The starting design was a 113-residue nanobody, modelled against a largely helical site on a DUF86 domain-containing protein from Crocosphaera watsonii. All structures and outcomes here were computed, and none was measured in an experiment. Numbering is sequential along each chain, not by an antibody scheme.

Target: MSFDKNRVLLRVNFIIQQLSYLKEYEFISFENYQNNFEKKATIERTLELMIQAAIDINRHLITKKLRLPFPETAKQSFLQLQQENILTEALAKQLAKSAGLRNILAHEYLELDDTIIYQSIPLALSQYPLYIKQIITYLDSLN

Starting nanobody: DVQLQASGGGSVQAGGSLRLSCVASQNIVGKGLMGWYRQVPGSQRERVALIFLDVIDYAGSVEGRFTISRDNAKNSIYLQMNNLKPEDSAVYYCRAIFMGDYWGQGTQVTVSS

Computed backbone of the complex, before any changes:
Amino acid sequence: MSFDKNRVLLRVNFIIQQLSYLKEYEFISFENYQNNFEKKATIERTLELMIQAAIDINRHLITKKLRLPFPETAKQSFLQLQQENILTEALAKQLAKSAGLRNILAHEYLELDDTIIYQSIPLALSQYPLYIKQIITYLDSLN
Amino acid sequence: DVQLQASGGGSVQAGGSLRLSCVASQNIVGKGLMGWYRQVPGSQRERVALIFLDVIDYAGSVEGRFTISRDNAKNSIYLQMNNLKPEDSAVYYCRAIFMGDYWGQGTQVTVSS
Repeated sequence: MSFDKNRVLLRVNFIIQQLSYLKEYEFISFENYQNNFEKKATIERTLELMIQAAIDINRHLITKKLRLPFPETAKQSFLQLQQENILTEALAKQLAKSAGLRNILAHEYLELDDTIIYQSIPLALSQYPLYIKQIITYLDSLN
Repeated sequence: DVQLQASGGGSVQAGGSLRLSCVASQNIVGKGLMGWYRQVPGSQRERVALIFLDVIDYAGSVEGRFTISRDNAKNSIYLQMNNLKPEDSAVYYCRAIFMGDYWGQGTQVTVSS
């Protein structure tokens, strides 16, 4: 499959939508997060899906646009986009940490740490808009 | 399906100001990535400004002169353009990315020396 800018844009749209959902919880208290199962499930699923969509963008860019092998881990995929000047170094390092969170959310539900997840809400709301901006900047440069 | 309607273009002397507006047909301005692009005939569209949540970005050529803003209640974004130069002459398009990638029809800005 060749590079498809529209597949990237589809996932960009998805992340934007997830960020709009997560933004509704920007000021949720830790107590409310812990004790409201509906909000807790929504926040956790939103974080999981948003991070996965970013990893899918990374995979498509690395393998189809840059024609490089996908690295051994999803964490390394963010760092590889930094090496290719698509992401800034500071942002790539921050986002690489979120690949670990996604794995825990998807596969290790009994090991969830409410404090770490709660602290990830403001981090995602600050970091992922920058990711989207840098991805859109890259896509705009290809025309 | 989202429609974007850009307005506020016109003719102005160099050094002047214009304010562009873009109204979205659905409640997306506070949720989506919104932006202004411009195009001179024969060239590709150039990004001018983006706004998404708390992130704002400007092209280097307009930084300090242009300001993007939004009004969620009016479902609108704006581009305040100050100290206009002849090279700012272009058709200006608004863009929205939210459950799709939508472009407005554009509004002409002409800056005479």

In CDR2, F52 lay against the target's I16, L19, P129 and I132, flanked by L53 and V55, while D54 and D57 formed salt bridges with the target's K23 and K133. CDR3 hydrogen-bonded through its backbone to the target's N13, and its R95 paired with the target's D140. Framework residues Y37 and R47 hydrogen-bonded to the target's D140 and T137, respectively.

## Variant 1: positions 50 and 100

Changing L to V at position 50 and G to I at position 100 sharply decreased the nanobody's predicted affinity. No reliable pose emerged. L50 had only grazed the target's I136, whereas G100 had made a backbone hydrogen bond to the target's N13. A branched side chain may have distorted that part of CDR3.

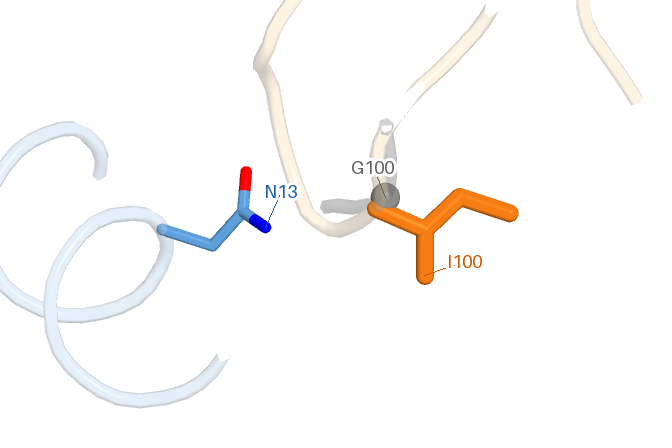
G to I at position 100 near the target's N13, with the old side chain gray, the new one orange and target residues blue. Each close-up shows one of several predicted models, with close polar atoms joined by dashes; the description keeps to bonds found in a majority of the models.

## Variant 2: positions 52 and 54

The likely effect of F to R at position 52 and D to Y at position 54 was much weaker predicted binding. Again the pose was uncertain. Arginine probably suited F52's hydrophobic patch poorly, and tyrosine could not replace the salt bridge to the target's K23.

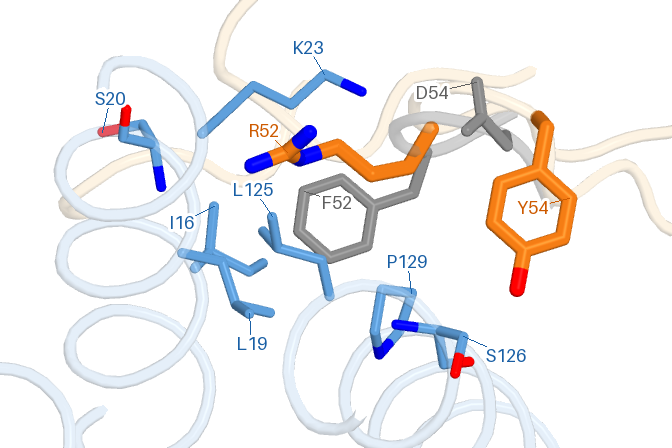
F to R at position 52 and D to Y at position 54, laid onto the earlier pose near the target's I16, L19, K23 and P129.

## Variant 3: positions 33 and 52

With L to V at position 33 and F to A at position 52, predicted binding was inferior to the starting design's. V33 in CDR1 settled against the target's I16 and I136, but A52 made no lasting contact. Alanine was presumably too small to cover the patch.

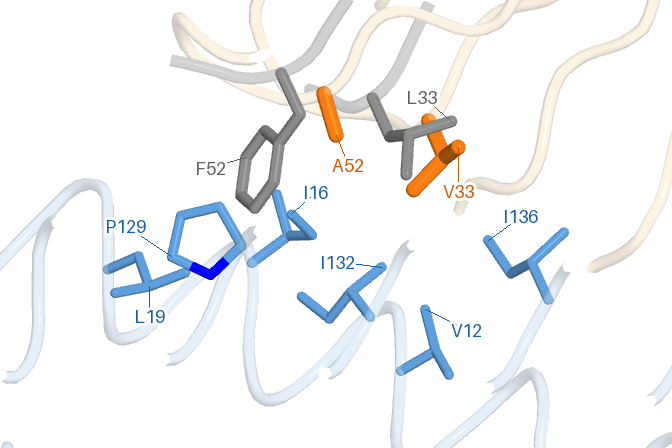
L to V at position 33 and F to A at position 52, near the target's I16, P129, I132 and I136.

## Variant 4: positions 33 and 95

Substituting L to E at position 33 and R to K at position 95 lowered predicted affinity. E33, like leucine, only brushed the target. K95 lost the salt bridge to the target's D140, and the binder's Y37 let go of D140 too. Positive charge alone was apparently insufficient without arginine's reach and geometry.

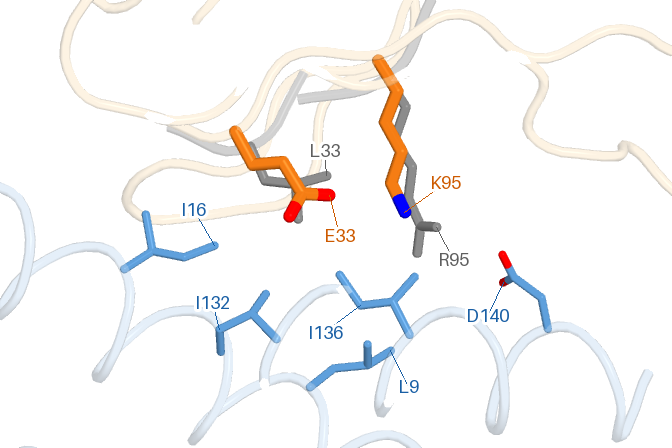
L to E at position 33 and R to K at position 95, near the target's I16, I136 and D140.

## Variant 5: positions 55 and 101

V to E at position 55 and D to F at position 101 were expected to leave binding about unchanged. E55 kept valine's contacts with the target's P129 and L130. F101 gained packing on the target's L9, L10 and N13, perhaps offset by contacts lost at the binder's K31 and R47. Neither substitution was kept.

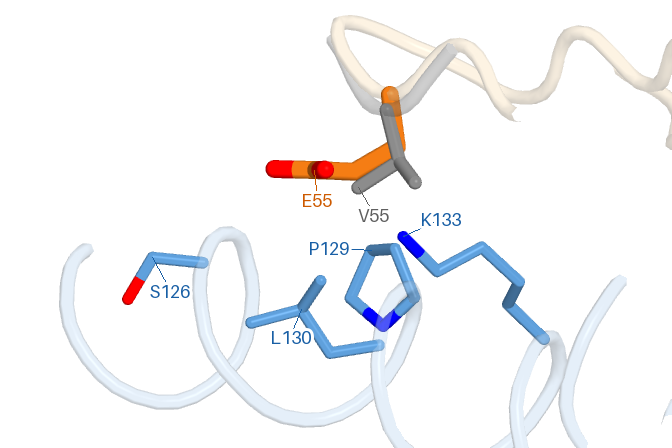
V to E at position 55, near the target's P129 and L130.

## Variant 6: positions 95 and 98

The variant with R to L at position 95 and F to I at position 98 was predicted to bind far worse than the start. It had no dependable pose. F98 had only skimmed the target, so the likelier cause was leucine's inability to pair with the target's D140.

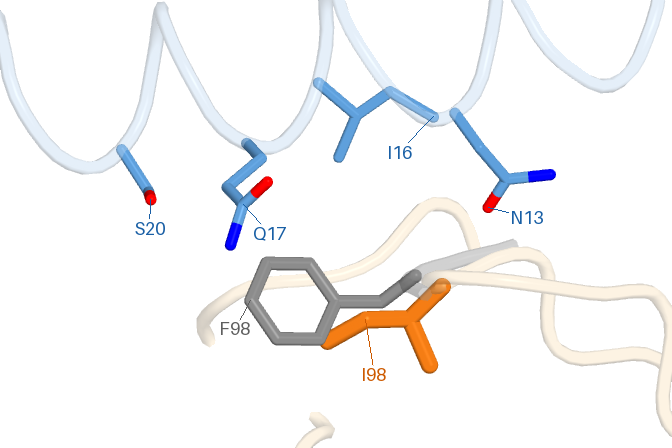
F to I at position 98, near the target's N13, I16, Q17 and S20.

## Variant 7: positions 57 and 100

Changing D to E at position 57 and G to R at position 100 greatly reduced predicted affinity. E57 preserved the salt bridge to the target's K133, but R100 lost the backbone hydrogen bond to the target's N13. This again suggested that CDR3 needed glycine there.

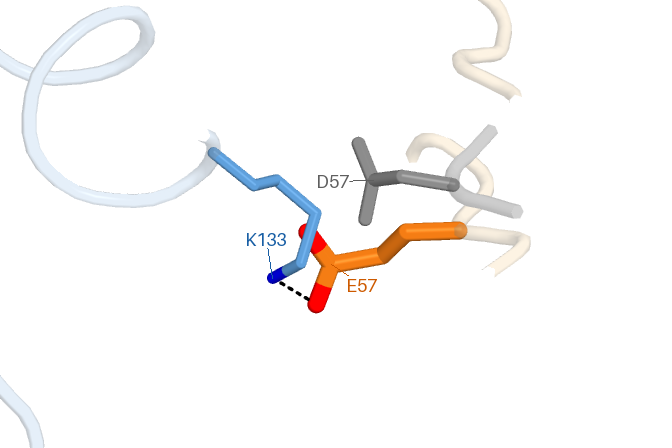
D to E at position 57, beside the target's K133.

## Variant 8: positions 54 and 97

The likely result of D to E at position 54 and I to Y at position 97 was much weaker modelled binding. E54 still paired with the target's K23 and avoided the nearby like charge of E26. Y97 traded the target's I16 for L9 and I136. Its ring may have been too bulky, although the contacts did not explain so large a drop.

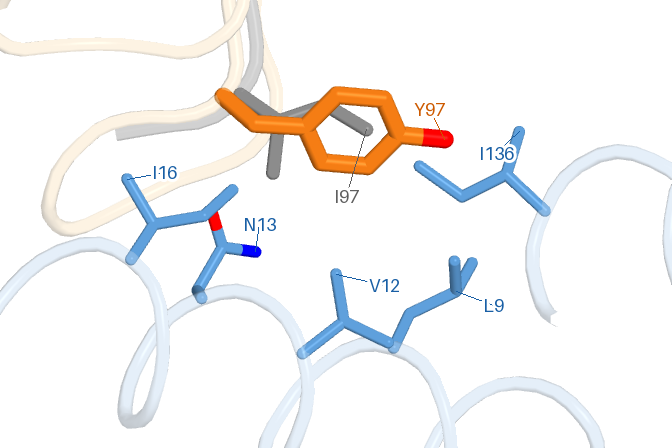
I to Y at position 97, near the target's L9, N13, I16 and I136.

## Variant 9: positions 50 and 53

With L to N at position 50 and L to V at position 53, modelled binding fell below the start's. N50 remained peripheral. The shorter V53 lost leucine's packing on the target's K23 and P129, and the neighboring D54 lost its salt bridge, suggesting a loosened CDR2.

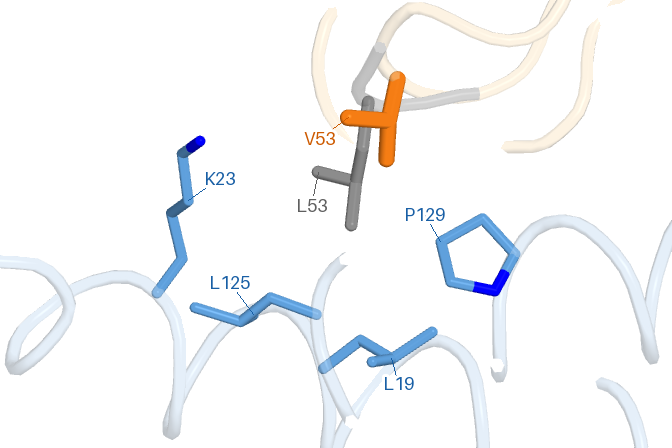
L to V at position 53, near the target's L19, K23 and P129.

## Variant 10: positions 33 and 54

Substituting L to Q at position 33 and D to T at position 54 barely altered predicted affinity. Q33 made only glancing contact. T54 gave up both the attraction to the target's K23 and the repulsion from its E26, which may have roughly cancelled. The starting design remained the best design so far.

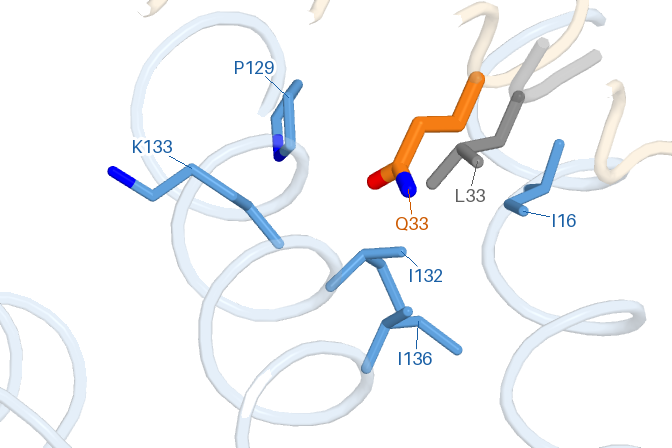
L to Q at position 33, near the target's I132, K133 and I136.

## Variant 11: positions 32 and 52

G to I at position 32 and F to V at position 52 were expected to weaken binding greatly. I32 added no firm contact, and V52 reached the target's P129 and I132 but not I16 or L19. CDR3 also lost contacts with the target's N13 and I16, a disturbance either substitution could have caused.

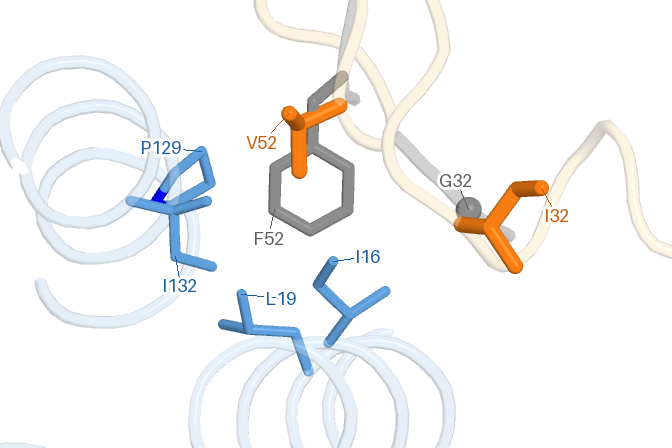
G to I at position 32 and F to V at position 52, near the target's I16, L19, P129 and I132.

## Variant 12: positions 52 and 97

With F to L at position 52 and I to L at position 97, predicted binding was superior to the start's. L52 retained the target's I16, P129 and I132, while the binder's L53 took over L19. L97 shifted from the target's N13 and I16 to I136. The leucines may have fitted this hydrophobic surface better, though their contributions could not be separated. Both were carried forward.

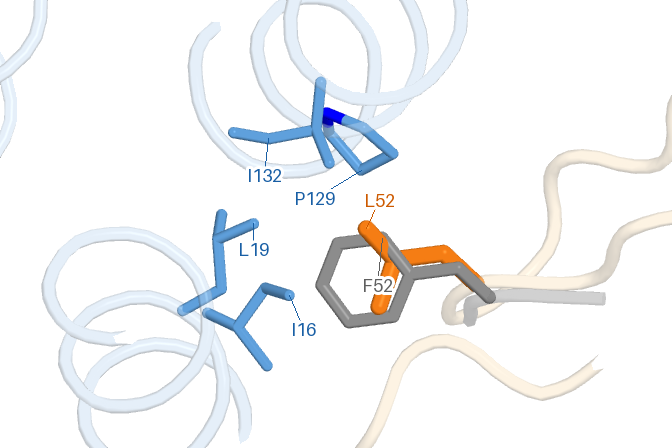
F to L at position 52, near the target's I16, L19, P129 and I132.

## Variant 13: positions 53 and 100

Changing L to V at position 53 and G to N at position 100 decreased predicted affinity relative to variant 12. This time V53 kept its packing on the target's L19 and K23 and added P129. N100 lost the backbone hydrogen bond to the target's N13, the more plausible cause. Neither substitution was kept.

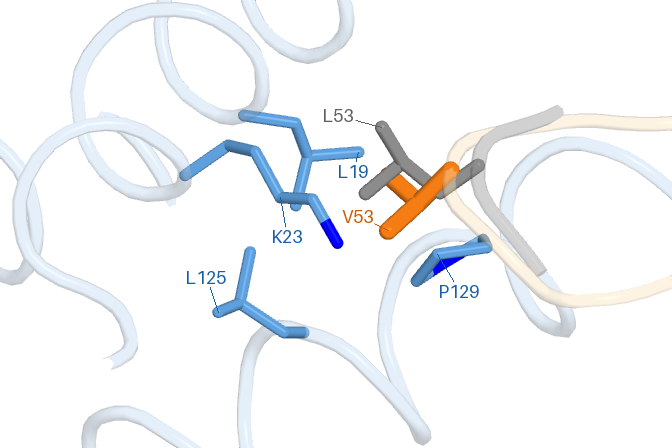
L to V at position 53, beside the target's L19, K23 and P129.

## Variant 14: positions 33 and 99

The likely effect of L to F at position 33 and M to G at position 99 was stronger predicted binding than variant 12's. F33 rested on the target's I136, which leucine had only grazed. G99 kept the backbone hydrogen bond to the target's N13, which needed no side chain, and the binder's R47 gained a salt bridge with the target's D140. The larger ring and a more flexible loop may each have helped. This became the best design so far.

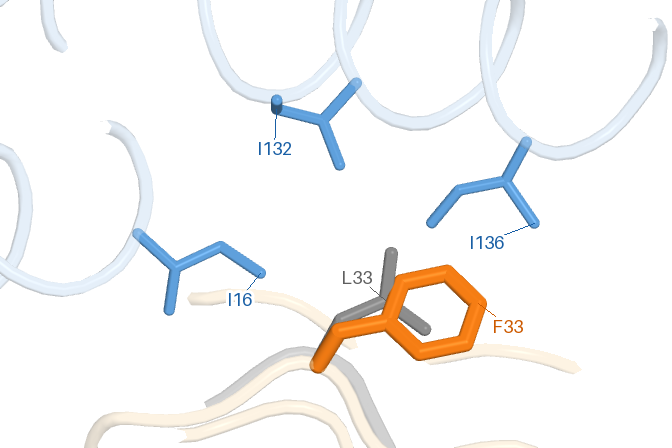
L to F at position 33, near the target's I16, I132 and I136.

## Variant 15: positions 50 and 55

With L to I at position 50 and V to T at position 55, predicted binding was indistinguishable from variant 14's. I50 still lay against the target's K133, and T55 against its P129 and L130. The binder's F33 packed more broadly, but Y37 and R47 lost hydrogen bonds. Neither substitution was kept.

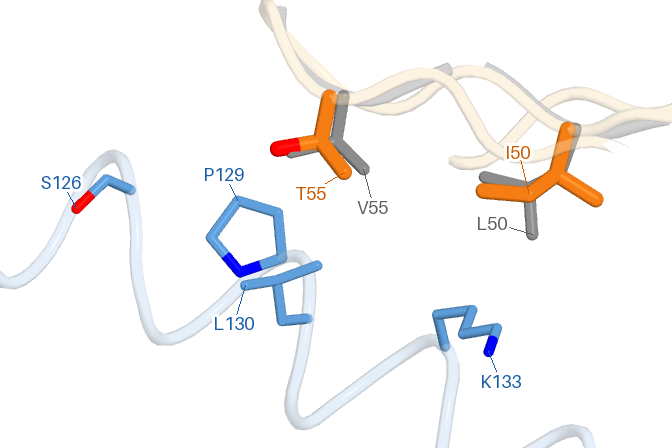
L to I at position 50 and V to T at position 55, near the target's P129, L130 and K133.

## What the predictions favor

Variant 14 was the overall best, carrying F33, L52, L97 and G99. Its interface was modelled with confidence, and it was predicted to bind far better than the start.

Final nanobody: DVQLQASGGGSVQAGGSLRLSCVASQNIVGKGFMGWYRQVPGSQRERVALILLDVIDYAGSVEGRFTISRDNAKNSIYLQMNNLKPEDSAVYYCRALFGGDYWGQGTQVTVSS

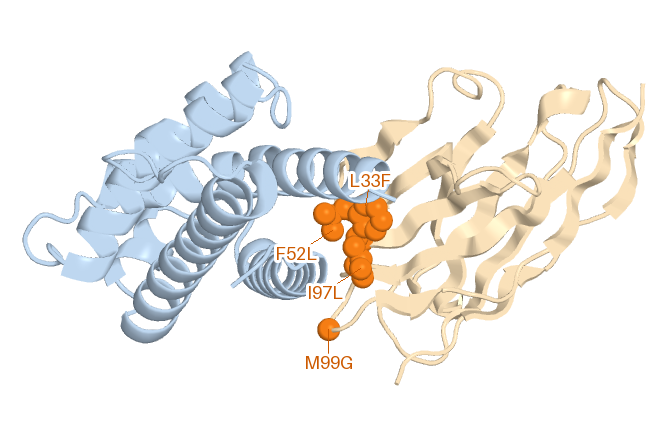
The final complex, with the target pale blue, the binder pale orange and side chains differing from the start as orange spheres.

The predictions favor hydrophobic cover over the target's I16, L19, P129, I132 and I136, supplied by leucines at binder positions 52, 53 and 97 and phenylalanine at 33. Around that core, they favor R95 facing the target's D140, supported by Y37 and R47, an acidic residue at 57 facing the target's K133, and CDR3 backbone hydrogen bonds to the target's N13, with glycine at 100. Binder positions 54 and 55 appeared more tolerant.

Because substitutions came in pairs, individual preferences remain inferences. The predictions argue against small or charged residues at binder position 52, against replacing R95 or G100, and, less clearly, against valine at 53 or tyrosine at 97.